# Side-chain requirements for a minibinder against ferrous iron transport protein A

This site on ferrous iron transport protein A from Bacillota mixes exposed nonpolar groups with arginines, so a binder must cover greasy surface without stranding charges away from water. The starting design is an 89-residue minibinder that meets the site with five strands. All structures and outcomes here are computed, so every effect on binding is a prediction.

Target sequence: MEGNLDREPETATLSDLRLGQTGVMRSVNATGMVRNRLLDLGFLPGTRVTAVRRAPLGDPTAYRVRGAVLALRHEDASRVIAEPIPDLHMEAKQC

Starting binder: MEILFIKEYKNKGVTIKVQAVQEGETIALWLDIKKKKGKLDFSSFRVKTKDGKTIMAYFFGVGKRAYPFIEVASLEDAEAAIKQLLELQ

Predicted structure:
Amino acid sequence: MEGNLDREPETATLSDLRLGQTGVMRSVNATGMVRNRLLDLGFLPGTRVTAVRRAPLGDPTAYRVRGAVLALRHEDASRVIAEPIPDLHMEAKQC
Amino acid sequence: MEILFIKEYKNKGVTIKVQAVQEGETIALWLDIKKKKGKLDFSSFRVKTKDGKTIMAYFFGVGKRAYPFIEVASLEDAEAAIKQLLELQ
Repeated sequence: MEGNLDREPETATLSDLRLGQTGVMRSVNATGMVRNRLLDLGFLPGTRVTAVRRAPLGDPTAYRVRGAVLALRHEDASRVIAEPIPDLHMEAKQC
Repeated sequence: MEILFIKEYKNKGVTIKVQAVQEGETIALWLDIKKKKGKLDFSSFRVKTKDGKTIMAYFFGVGKRAYPFIEVASLEDAEAAIKQLLELQ
């Protein structure tokens, strides 16, 4: 019943966030200890995560989650499904 | 942003790759810690600076690998942090 217009390519991850961009966590594409550690650190569905800094060699990236800043390598960040949210600040010019 | 150094340190089965970057008045340390044996589960640690302050670092670690990110005030503090991390047992 699904599959008509339900494309899987919309599966953005934390690794797709640009610096300064915030995403809303949807799920963790991992199992076992990796999954448990990500959940323990606050990567839970509905949580906002912002990419804030990137190492000079391009990896890892630091993310702000629930007030903490945590670095994740691309490999790990790509396992965290998150939907980028539009930057509501784009209307700041009107304020 | 100015890259100060990128260097690897080794001590008894602990390897730390460091990217140190000057960012304004602070130095950002991007740490990639790998243990040959044992585990680096989720944890935090405290790093003591030369002037007696404590910096709390949180990190993601699973199995034998962790990637702490911390900011320190000086190269002296960066070296102290790296030394303390190399001595984790």

Each mutant is built on the best design so far, called the template. Residues belong to the binder unless marked as the target's.

## The target's loops and the flanking binder strands

After Q19S/E23D, the binder is predicted to hold the target about as tightly as the template does, and the template stands. On strand 2, serine keeps contact with target P56 but lacks glutamine's hydrogen bonds to the backbone of target L57 and D59. The shorter D23 preserves the salt bridge to target R53. The contacts do not explain why the lost bonds cost so little.

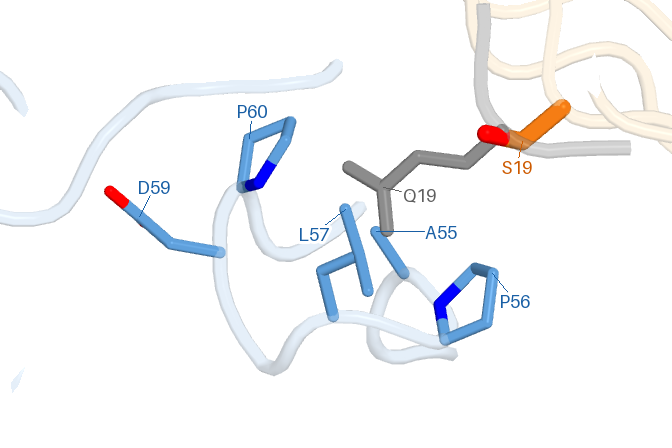
Q19S beside target P56, L57 and D59, with the old side chain gray, the new one orange and target residues blue. Here and below, any dashes link polar atoms that lie close in one sampled model; a bond that most other predictions lack is treated as absent in the text.

Introducing Y67K decreases predicted affinity. Lysine on strand 5 lies against target R73, as tyrosine does, but plausibly adds charge repulsion. Elsewhere, I6 and Q19 lose contacts with the target's P56–L57 loop.

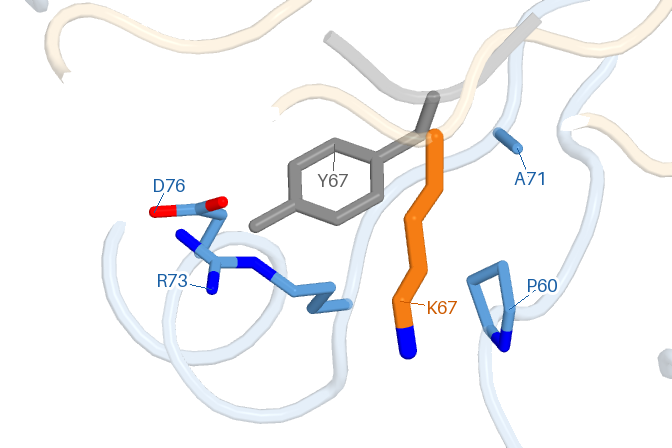
Y67K near target A71, R73 and D76.

For V21I/W30Q/V62M, predicted binding is far lower, with no reliable bound arrangement. In the template, V21 touches target P56, V62 meets target helix residues M33, V34 and R37, and W30 spreads from strand 3 across a patch including target R53, A55 and P60. Losing that broad ring is a plausible cause, although its effect is not isolated.

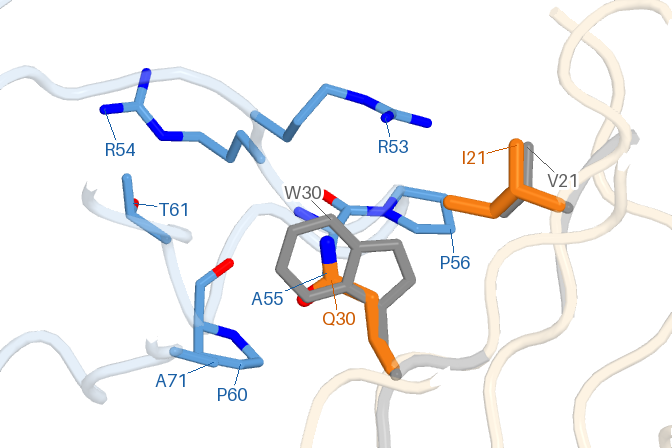
W30Q and V21I overlaid on the template's pose, near target R53, P56 and P60.

The computed verdict on Q19R/W30V/F42Y is far worse, and the mutant cannot be placed with confidence. Valine probably cannot cover the tryptophan's footprint, while arginine may disturb the hydrogen bonds of Q19. Loop residue F42 only grazes target R37 in the template.

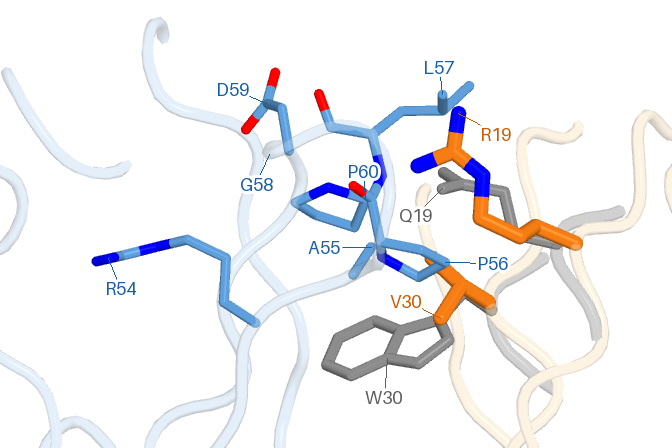
W30V and Q19R overlaid on the template's pose, along target R54 through P60.

## The central sheet and the target's arginines

The E23R/F60W/G61V mutant is predicted to perform far worse than the template, and its position on the target is uncertain. Arginine replaces the acidic partner of target R53 with a like charge. On strand 4, added bulk may spoil the fit of F60 among target R37, L38, L41, L72 and D76.

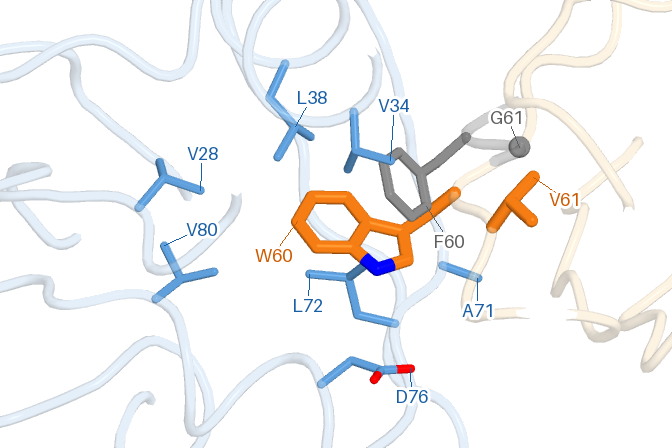
F60W and G61V near target V34, L38, L72 and D76.

After W30F/Y67N, the modeled binder holds the target far more tightly and becomes the template. Phenylalanine covers less than tryptophan but retains target R53, R54, A55 and P60, while N67 adds a hydrogen bond to target R73. A compact ring and a neutral acceptor for arginine may both help, but their contributions cannot be separated.

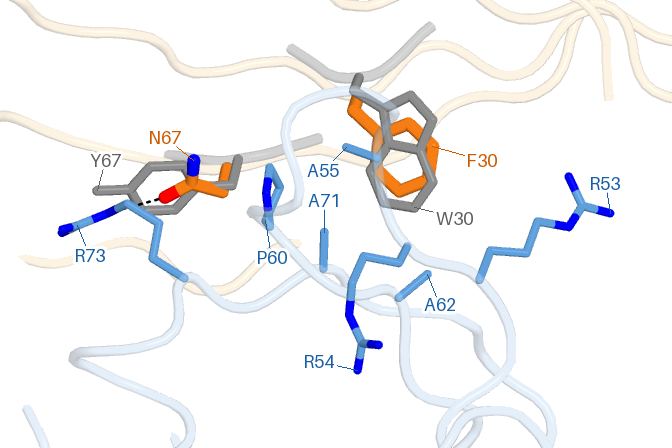
W30F and Y67N with target R53, A55, P60 and R73.

Introducing E23Q/D32E/L40E lowers expected affinity. Q23 hydrogen-bonds to target R53, E32 on strand 3 pairs with target R73, and loop residue E40 finds no lasting partner. The hydrogen bonds from N67 to target R73 and from the G61 backbone to target R37 disappear, perhaps outweighing the gains.

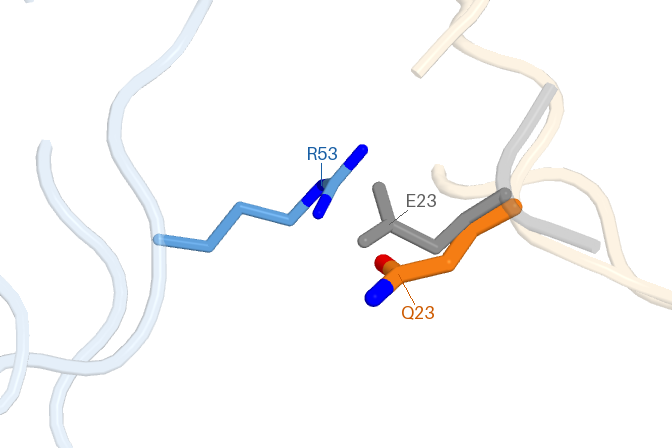
E23Q beside target R53.

For F30A, computed binding is far lower, and no dependable complex emerges. This lone substitution shows the importance of the side chain at position 30: a methyl group presumably leaves bare the surface around target R53, A55 and P60.

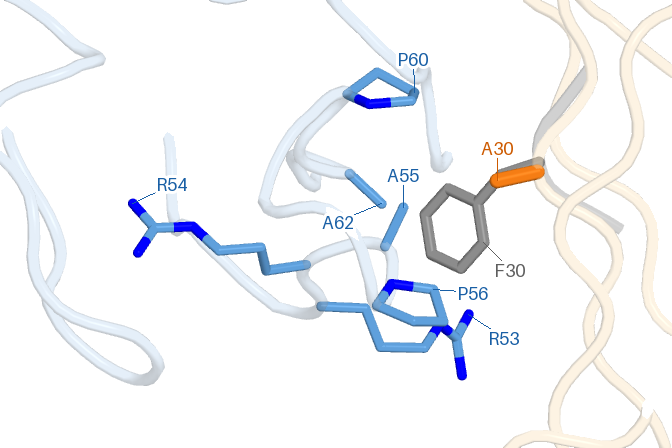
F30A facing target R53, R54, A55 and P60.

The prediction for A28I/Y58H/F69Y is better binding, and all three substitutions enter the template. I28 on strand 3 now rests against target R53, while Y69 on strand 5 hydrogen-bonds to that arginine and keeps contact with target A62 and V69. The pair plausibly suits both arginine's nonpolar stem and its polar tip. H58 only brushes target L70.

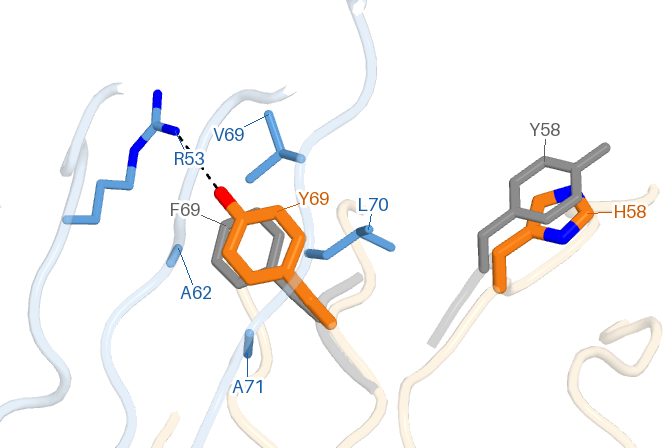
F69Y and Y58H near target R53, V69 and L70.

The I6M/E23K/F30A mutant performs far worse than the template in the calculation, with no trustworthy placement. Removing the F30 ring is already damaging alone, and K23 would also forfeit the salt bridge to target R53. Any effect of replacing I6, which touches target L57, is obscured.

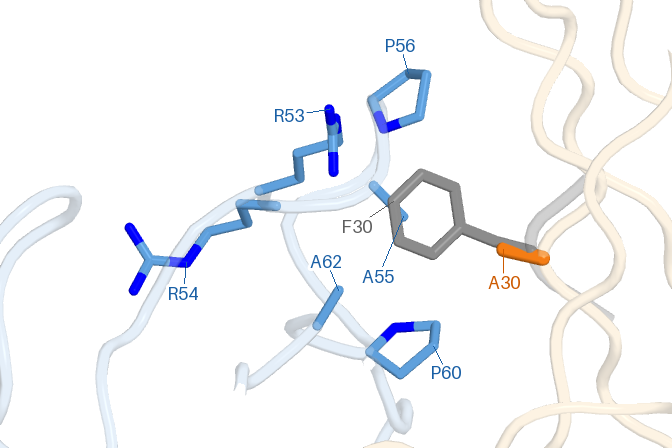
F30A overlaid on the template's pose, near target R53, A55 and P60.

## The amino terminus and the surrounding sheet

After M1F/D41K/E71K, the binder is expected to hold the target more loosely. F1 merely skims target R54 and P56, K41 loses aspartate's marginal contact with target R37, and K71 on strand 5 brings positive charge close to target R53. Exchanging two acids for lysines probably suits this arginine-rich surface poorly.

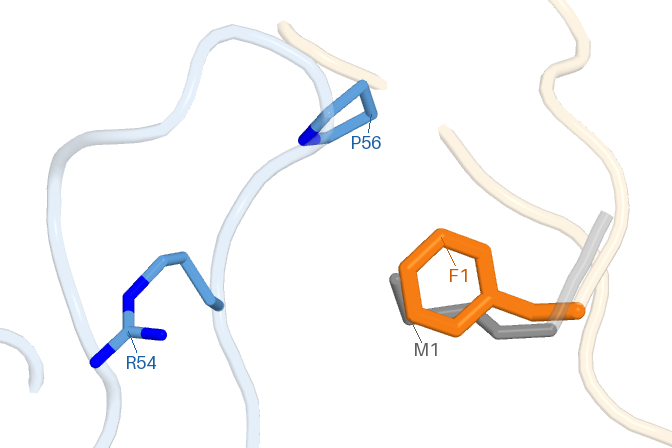
M1F near target R54 and P56.

Introducing I6M/Q19L/E23K sharply decreases predicted affinity and leaves the binding geometry unresolved. Leucine cannot reproduce the side-chain hydrogen bonds of Q19, and lysine reverses the charge facing target R53. Since Q19S/E23D tolerates losing those bonds, charge reversal is a reasonable suspect, though it is not tested alone.

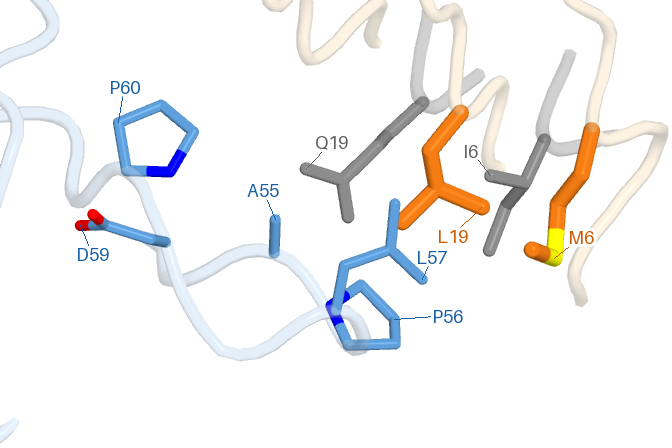
Q19L and I6M beside target P56, L57 and D59.

For G61A, modeled binding is steady, and the template keeps glycine. Either residue makes only glancing contact with target R37, so the methyl group appears tolerated, although Y69 loses contact with target A71.

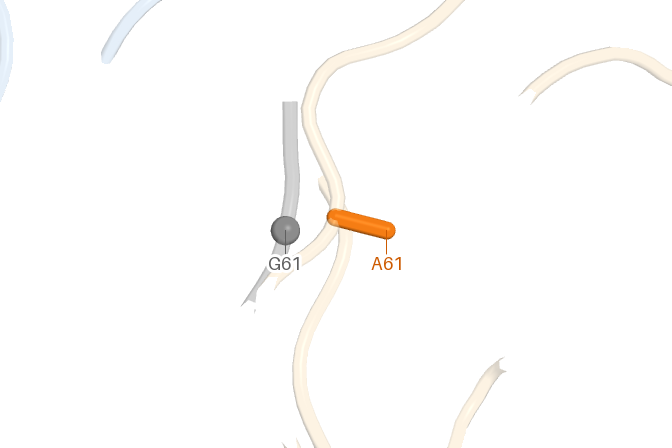
G61A, with no target residue close enough to be drawn.

The computed verdict on H58S/R65N/Y69H is worse. H69 keeps the hydrogen bond to target R53 but loses contact with target A62 and A71, and position 58 stays marginal to target L70. The reduced packing may outweigh any relief from removing the positive charge of R65 near target R73.

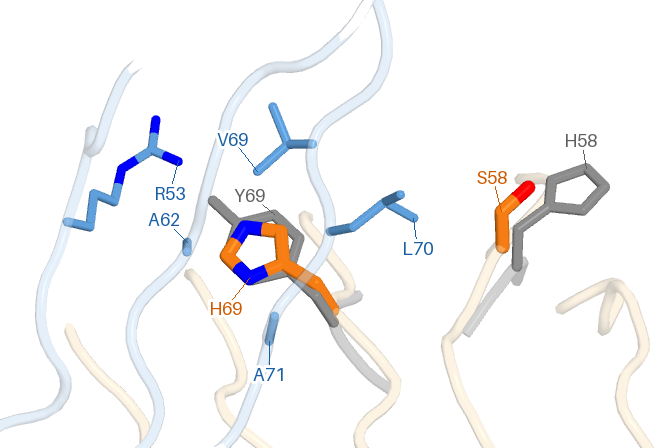
Y69H and H58S near target R53, A62, L70 and A71.

The I3T/G61A/P68A mutant is predicted to outperform the template and replaces it. T3 on strand 1 retains contact with target P56, the A61 backbone hydrogen-bonds to target R37, and binder A68 lightly touches target A71. F30 gains target P56, H58 gains target A68, and N67 trades its hydrogen bond to target R73 for packing against target A71. Because G61A alone is neutral, the gain probably involves the other substitutions, perhaps through strand 5 relaxing without its proline.

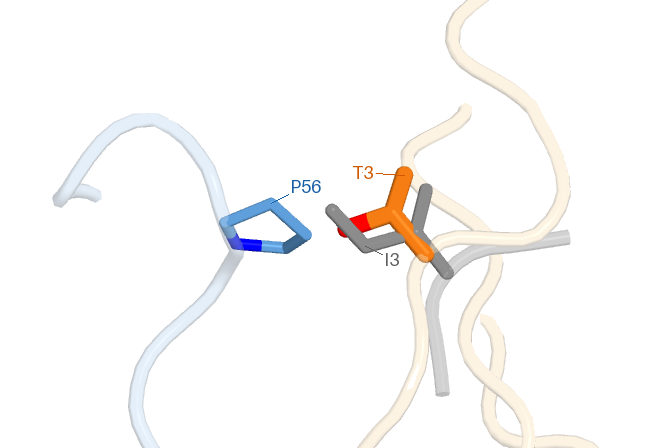
I3T beside target P56.

After M1S, the binder is predicted to hold the target more tightly, and the substitution is kept. Methionine lies against target R53 in the template, whereas serine makes no persistent contact. Elsewhere, R65 gains a salt bridge to target D76. A small polar terminus may let the binder settle differently, but the local contacts do not explain the gain.

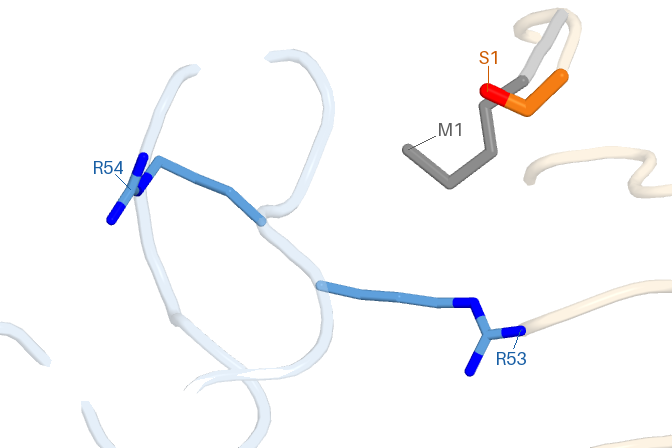
M1S near target R53 and R54.

## The assembled interface

The best design overall carries M1S/I3T/A28I/W30F/Y58H/G61A/Y67N/P68A/F69Y. Its interface is modeled with confidence, and its predicted binding is far better than that of the starting design.

Final binder: SETLFIKEYKNKGVTIKVQAVQEGETIILFLDIKKKKGKLDFSSFRVKTKDGKTIMAHFFAVGKRANAYIEVASLEDAEAAIKQLLELQ

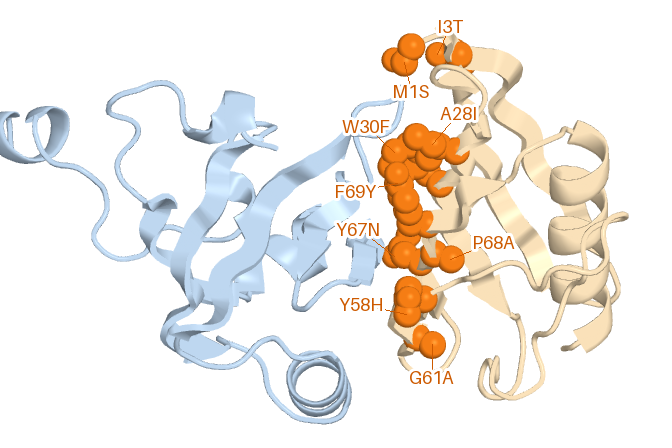
The final complex, with the target pale blue, the binder pale orange and side chains that differ from the start as orange spheres.

The predictions favor an aromatic ring at position 30 against target R53–P56 and P60, with phenylalanine in the best designs. Around target R53, they favor an acid at 23, an aliphatic side chain at 28 and tyrosine at 69. Near target A71 and R73, neutral asparagine at 67 and alanine at 68 accompany gains, and serine is preferred to methionine at position 1.

Nonpolar F60 and V62 cover the target's helical patch, while T3, I6, Q19 and V21 line its P56–L57 loop. D32 and R65 pair with target R73 and D76, respectively. These roles rest mainly on modeled contacts.

The clearest changes to avoid are removing the ring at 30 and placing lysine at 67. Positive charge at 23, 41 or 71 and much added bulk at 60 and 61 also look unfavorable, although that evidence comes only from combined substitutions.